# Designing an antibody Fv against a tail fiber protein

Target, a tail fiber protein or one domain of it: MAMQFNQSRGVIMQGMQAWDENGNIVVDIGDFSTRFVGRYRVHIPNGGNNVFTYIPGINSTNSFAAIMWTEGSLQNSINTEYAAITTDNGFKVMYLPGDRSGEINIDVEVYSFF

Starting Fv: VH: QVQLQQSGAELVKPGASVKLSCKASGYTLDSYYTYWVKQRPGQGLEWIGEINNNDDGTNFNEKFKSKATLTVDKSSSTAYMQLSSLTSEDSAVYYCTRTDEKIYWGQGTLVTVSA VL: DIQMTQSPASLSVSVGETVTITCRASENIERFLAWYQQKQGKSPQLLVYATSTLADGVPSRFSGSGSGTQYSLKINSLQSEDFGSYYCQHTGQLPYTFGGGTKLEIK

Computed backbone of the complex, before any changes:
Amino acid sequence: MAMQFNQSRGVIMQGMQAWDENGNIVVDIGDFSTRFVGRYRVHIPNGGNNVFTYIPGINSTNSFAAIMWTEGSLQNSINTEYAAITTDNGFKVMYLPGDRSGEINIDVEVYSFF
Amino acid sequence: QVQLQQSGAELVKPGASVKLSCKASGYTLDSYYTYWVKQRPGQGLEWIGEINNNDDGTNFNEKFKSKATLTVDKSSSTAYMQLSSLTSEDSAVYYCTRTDEKIYWGQGTLVTVSA
Amino acid sequence: DIQMTQSPASLSVSVGETVTITCRASENIERFLAWYQQKQGKSPQLLVYATSTLADGVPSRFSGSGSGTQYSLKINSLQSEDFGSYYCQHTGQLPYTFGGGTKLEIK
């Protein structure tokens, strides 16, 4: 969406913005307090299944975590074996089938809205 | 419930090193952080640094980066902080924490540096 | 590093009064601001995080507010157990520096 009604504009940078055909901003979600907190490389060790990352001030209702990359995965594939969730004081990455054979890195981005 | 027991008070000479311990007992999680806080007598709190027990990764307040060394012994559930090249400015109570979904505090260890 | 300037350094007040403690950051900390309470001889305890979220078990007479570089902790109807020292701490980026503290004493 980028566009005024004529689609001549609109690369969304940091949040979401949309412009009308006169260049006026008609949608601006960046001011609704969604903020990039950071990108974290989470290491799951051999035999592990649950790794906590400390971020003071976040919790499950004021922030969210999203997996951005799973080591060894293709760009456009979704790996359903992993989940990232925010908790009090940080976030956890979980390998859902159980204890993982071998180690792996998972990249997670965290966003807050407080 | 996790309880943190810190090592006893230390009386040391300038220029020496000291290694403080912070042992967790009770239920313990597989993945957590330990961070340390300095409080000089009658003064405020200073955040020293943290260590992640999962990969031993550390982050420091730059003020303490050359002063403090952080380690964790997973088998004994004990975190350590070594303070080097002690001066009178290092005389303080040092608190440890153990942090995951909850934050647990130790009782503090008094370090006194006296010539 | 982000510097935290806390005021006042001390207050002498009576039970039942309302108290406001302020904290100013040297740059925008995006509401990553915590408040700690420390009673004499005890370890610090978290009261408030994310500017206004009360930690578990903290009475509703405590409230936090602020944005940008200016933050406050308010204690309504002060109780005898509220005396002690209060510290703000920013938590938006490393290192997580504390304010200088406010000692709250009974008048």

The site combines strand residues, including Arg35, Val37, Val51 to Tyr54 and Lys92, with loop residues, including Pro56 to Asn59, Thr87 to Asn89 and Phe114. HC and LC mark the antibody's heavy and light chains; unmarked residues belong to the target. Numbering is sequential along each chain.

All structures and binding effects here are model predictions, presumably sensible but not measured. Each candidate makes one change to the template, the best design so far, and replaces it only if predicted to be better.

## Candidate 1

Q: HC Asp100 in CDR-H3 packs against Phe52, and its backbone hydrogen-bonds to Asn89. What does HC Asp100→Arg do?

A: The candidate is expected to be a much weaker binder. No reliable pose emerges, perhaps because a long, positive side chain suits the neighborhood of Lys92 poorly.

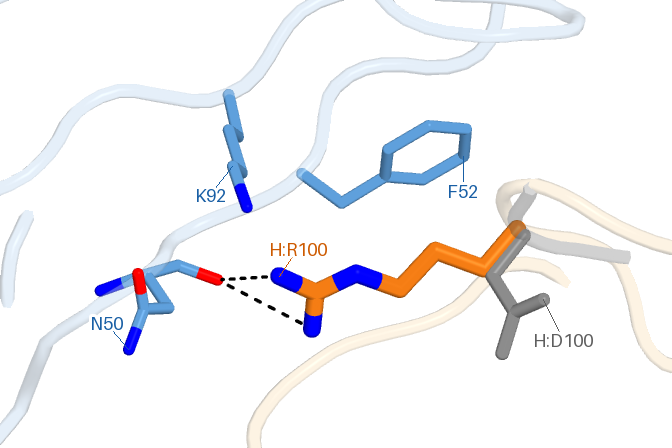
HC Asp100→Arg with Asn50, Phe52 and Lys92, showing the old side chain in gray, the new in orange and the target in blue. Each close-up shows one of several predicted models, with close polar atoms joined by dashes; a bond that most other predictions lack is treated as absent in the text.

## Candidate 2

Q: LC Tyr96 in CDR-L3 rests on Pro56. How does LC Tyr96→Arg fare?

A: It is predicted to be strongly deleterious, leaving the binding mode uncertain. Aromatic rings stack well on proline, and a flexible side chain probably cannot substitute.

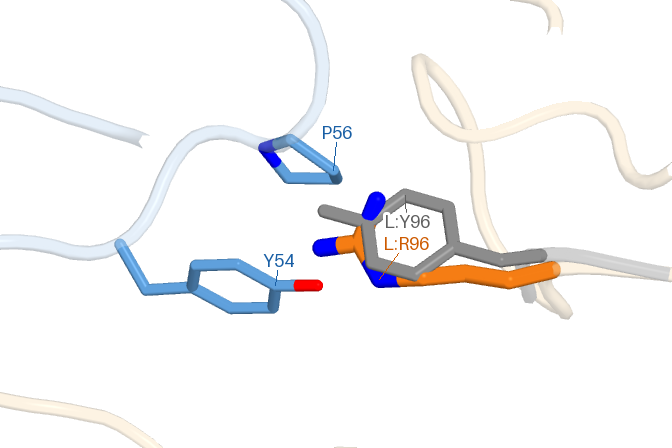
LC Tyr96→Arg, overlaid on the template's pose, with Tyr54 and Pro56.

## Candidate 3

Q: HC Leu29 in CDR-H1 has no steady target contact. What about HC Leu29→Glu?

A: A stronger binder is expected, and this becomes the template. The glutamate forms a salt bridge with Lys92, a plausible source of the gain, while LC Tyr49 adds packing against Asn59.

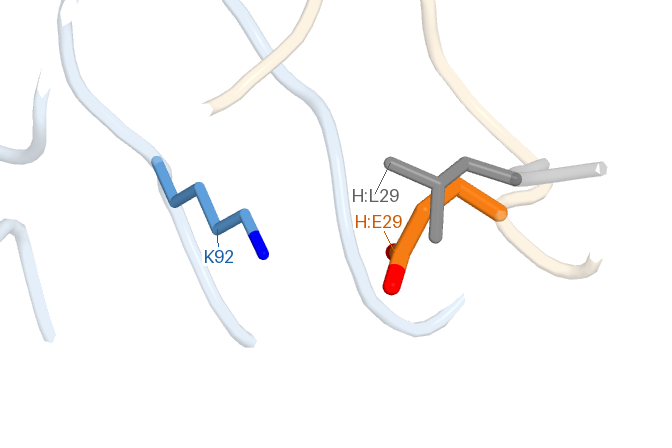
HC Leu29→Glu with Lys92.

## Candidate 4

Q: Framework residue LC Tyr49 lies against Gly57 and Asn59 and hydrogen-bonds to the latter. What follows from LC Tyr49→Met?

A: The change is predicted to be deleterious. Methionine only grazes both residues, and HC Asp100 loses its backbone bond to Asn89. A flat ring probably covers this loop better.

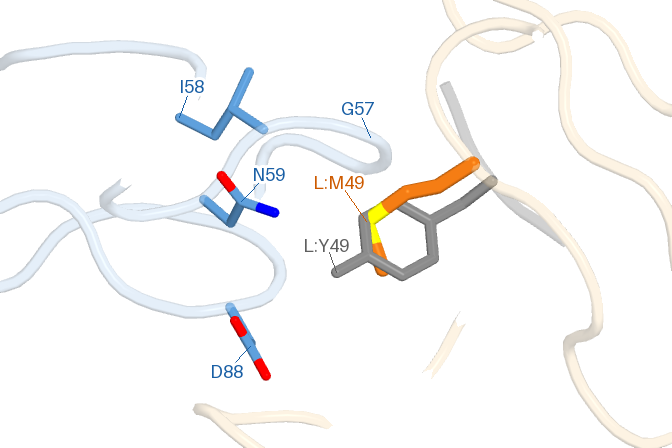
LC Tyr49→Met with Gly57, Ile58, Asn59 and Asp88.

## Candidate 5

Q: HC Thr99 in CDR-H3 touches Tyr54 and Asn89. What is the effect of HC Thr99→Ser?

A: This candidate is expected to be a weaker binder. Serine keeps Tyr54 but loses Asn89, suggesting that threonine's methyl group helps fill the space.

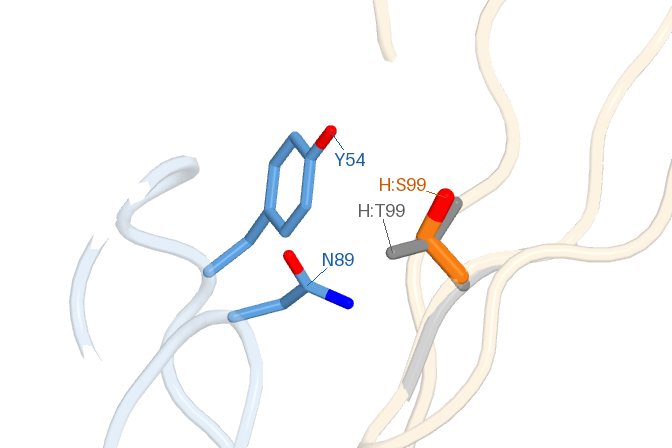
HC Thr99→Ser with Tyr54 and Asn89.

## Candidate 6

Q: HC Ile103 in CDR-H3 packs against Asn89. What happens with HC Ile103→Pro?

A: A much weaker binder is expected, and the Fv cannot be placed with confidence. Proline restricts the backbone and removes its amide hydrogen, which may distort the loop.

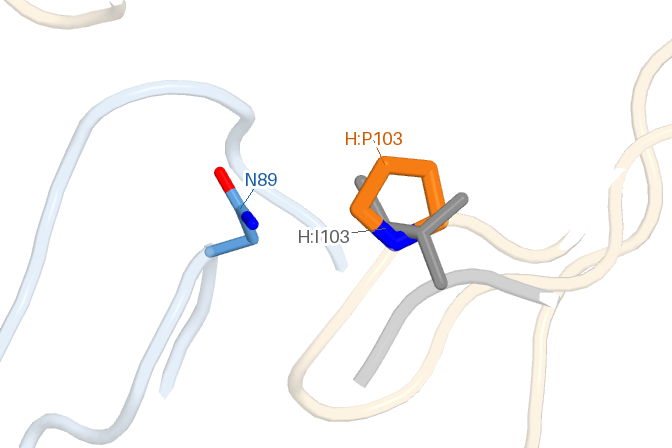
HC Ile103→Pro with Asn89.

## Candidate 7

Q: HC Ser31 in CDR-H1 sits against Val51 and Phe52, hydrogen-bonding to the Phe52 backbone. How does HC Ser31→Arg compare?

A: The prediction is strongly deleterious, with no dependable pose. Arginine is probably too large for such a close approach to the strand.

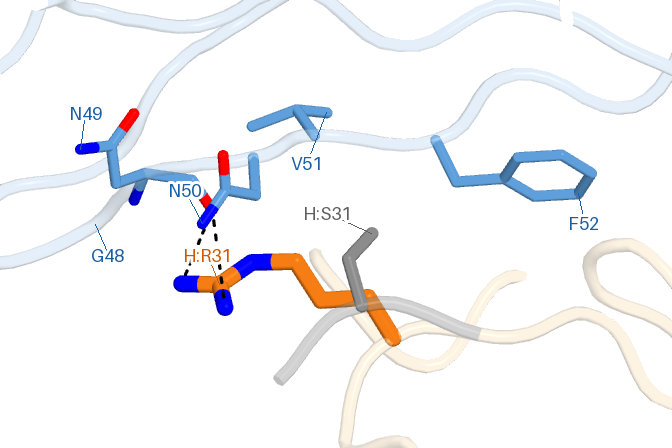
HC Ser31→Arg with Gly48 through Phe52.

## Candidate 8

Q: LC Ala50 in CDR-L2 contacts Phe114. What does LC Ala50→Phe bring?

A: It is expected to give a weaker binder. The new ring meets Asn62 instead, and LC Phe32 also loses Phe114. The added bulk seems to disrupt the packing around that residue.

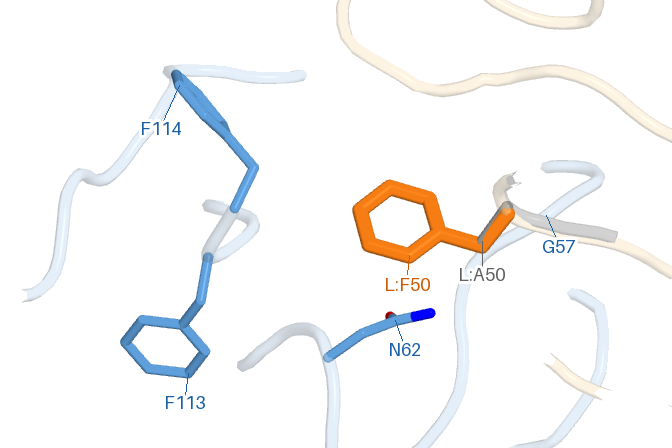
LC Ala50→Phe with Gly57, Asn62, Phe113 and Phe114.

## Candidate 9

Q: LC Thr53 in CDR-L2 just brushes Asn59. What comes of LC Thr53→Leu?

A: The change is predicted to be strongly deleterious, and the pose becomes uncertain. Leucine may suit these polar surroundings poorly, but so light a contact hardly explains the size of the effect.

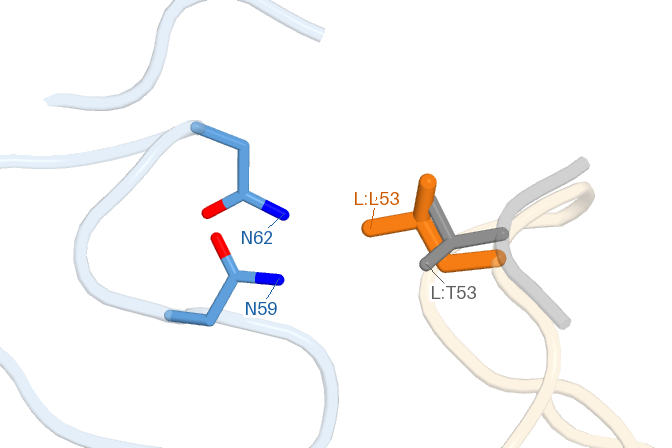
LC Thr53→Leu with Asn59 and Asn62.

## Candidate 10

Q: LC Glu30 in CDR-L1 packs against Arg35 and forms a salt bridge with it. What does LC Glu30→Tyr do?

A: It is predicted to be beneficial and joins the template. The salt bridge goes, but tyrosine still packs on Arg35. An aromatic face against arginine may be worth more than an exposed charge pair.

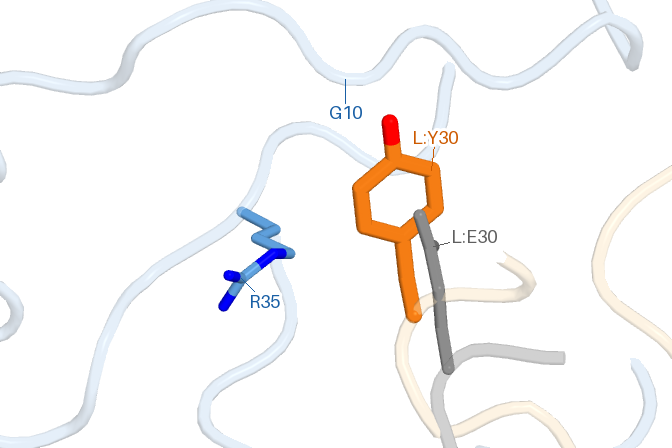
LC Glu30→Tyr with Gly10 and Arg35.

## Candidate 11

Q: HC Asp55 in CDR-H2 makes no lasting contact with the target. How does HC Asp55→Thr fare?

A: A weaker binder is expected. Threonine makes no steady contact either, but neighboring HC Asn54 loses its packing on Val51, so the effect may be indirect.

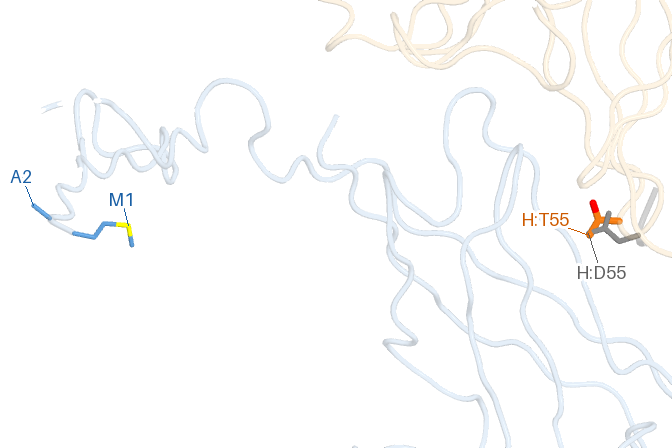
HC Asp55→Thr with Met1 and Ala2.

## Candidate 12

Q: Returning to LC Tyr96 and its contact with Pro56, what about LC Tyr96→Met?

A: This is expected to be a much weaker binder, although methionine still touches Pro56. Together with the arginine result, that suggests the ring's shape matters beyond simple contact.

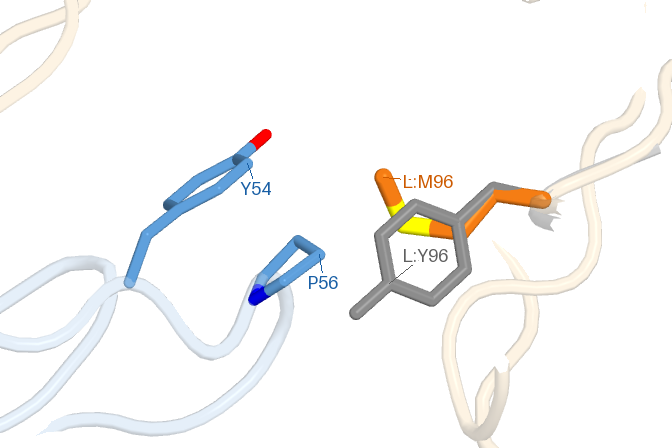
LC Tyr96→Met with Tyr54 and Pro56, the template overlaid on the candidate's pose.

## Candidate 13

Q: HC Asp55 still has no steady target partner. What is the effect of HC Asp55→Asn?

A: It is predicted to be deleterious. Asparagine also finds no partner, so contacts offer no explanation. Both replacements remove a negative charge, which may be what counts.

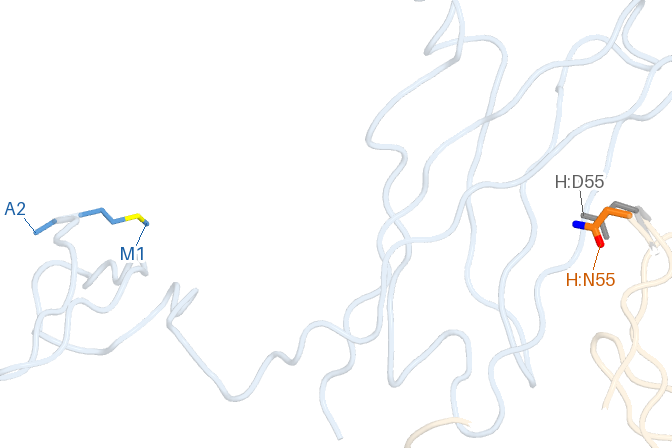
HC Asp55→Asn with Met1 and Ala2.

## Candidate 14

Q: With HC Thr99 packed against Tyr54 and Asn89, what does HC Thr99→Val do?

A: The candidate is expected to be a stronger binder and becomes the template. Valine keeps both contacts, though HC Asp100 no longer packs on Phe52. Given the serine result, this spot appears to favor branched, nonpolar bulk over a hydroxyl.

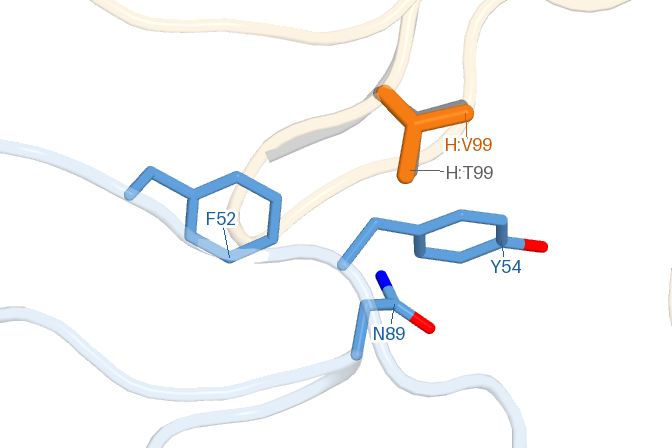
HC Thr99→Val with Phe52, Tyr54 and Asn89.

## Candidate 15

Q: LC Phe32 in CDR-L1 contacts Val37, Ile58 and Phe114. What follows from LC Phe32→Ser?

A: A strongly deleterious effect is predicted, without a trustworthy pose. Small, polar serine presumably leaves this hydrophobic patch uncovered.

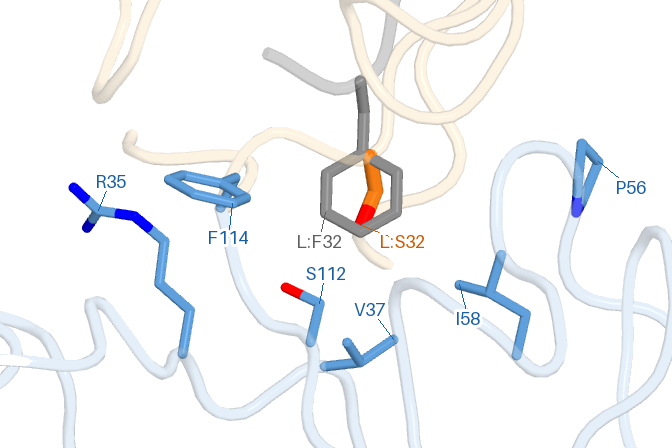
LC Phe32→Ser with nearby residues including Val37, Ile58 and Phe114.

## Candidate 16

Q: HC Thr34 in CDR-H1 has no steady contact with the target. How does HC Thr34→Ser compare?

A: The change is predicted to be neutral, so the template stays. Serine likewise stays clear of the target, and the methyl group seems dispensable here.

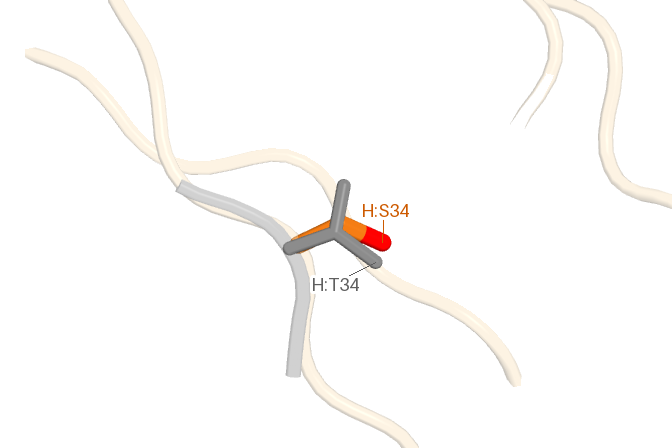
HC Thr34→Ser, with no target residue close enough to draw.

## Candidate 17

Q: LC Tyr49 covers Gly57 and Asn59, with a hydrogen bond to Asn59. What happens with LC Tyr49→Phe?

A: Binding is expected to be about the same, and tyrosine is retained. Phenylalanine loses the hydrogen bond but keeps both packing contacts. Set beside methionine, this suggests the ring matters more than the hydroxyl.

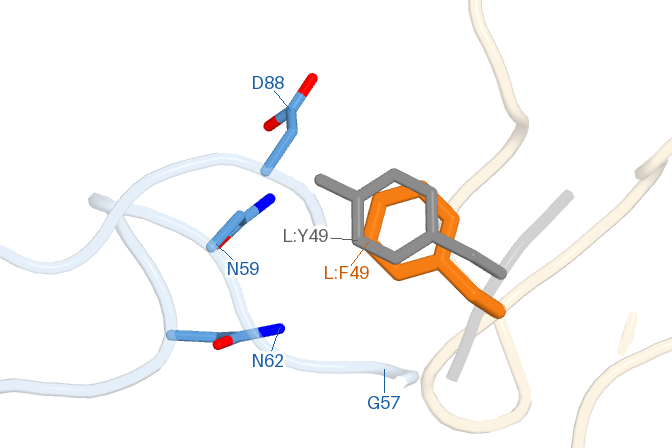
LC Tyr49→Phe with Gly57, Asn59, Asn62 and Asp88.

## The resulting design

The best design carries HC Leu29→Glu, LC Glu30→Tyr and HC Thr99→Val. It is expected to be a much stronger binder than the starting Fv, and its interface is predicted with confidence.

Final Fv: VH: QVQLQQSGAELVKPGASVKLSCKASGYTEDSYYTYWVKQRPGQGLEWIGEINNNDDGTNFNEKFKSKATLTVDKSSSTAYMQLSSLTSEDSAVYYCTRVDEKIYWGQGTLVTVSA VL: DIQMTQSPASLSVSVGETVTITCRASENIYRFLAWYQQKQGKSPQLLVYATSTLADGVPSRFSGSGSGTQYSLKINSLQSEDFGSYYCQHTGQLPYTFGGGTKLEIK

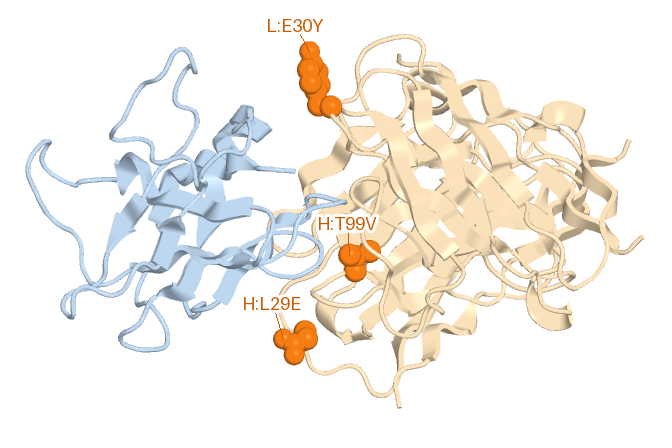
The final complex, with the target in pale blue, the binder in pale orange and the changed side chains as orange spheres.

## What this target wants

On the light chain, the predictions favor aromatic rings: LC Phe32 on Val37, Ile58 and Phe114, LC Tyr96 on Pro56, LC Tyr30 on Arg35, and tyrosine or phenylalanine at LC 49 over Gly57 and Asn59. They also favor keeping small LC Ala50 beside Phe114.

On the heavy chain, they favor small HC Ser31 against the Phe52 backbone, branched, nonpolar HC Val99 against Tyr54 and Asn89, and keeping HC Asp100 and HC Ile103 at Asn89. HC Tyr33 and HC Tyr35 also pack on Tyr54, and HC Glu101 pairs with Lys92, though these three are untested. Acidic side chains are preferred at HC 29 and HC 55, yet neither holds a steady target contact in the final model, so the reason is uncertain.

The predictions argue against arginine at HC 31, HC 100 or LC 96, proline at HC 103, larger hydrophobic groups at LC 50 or LC 53, and giving up the rings at LC 32, LC 49 or LC 96.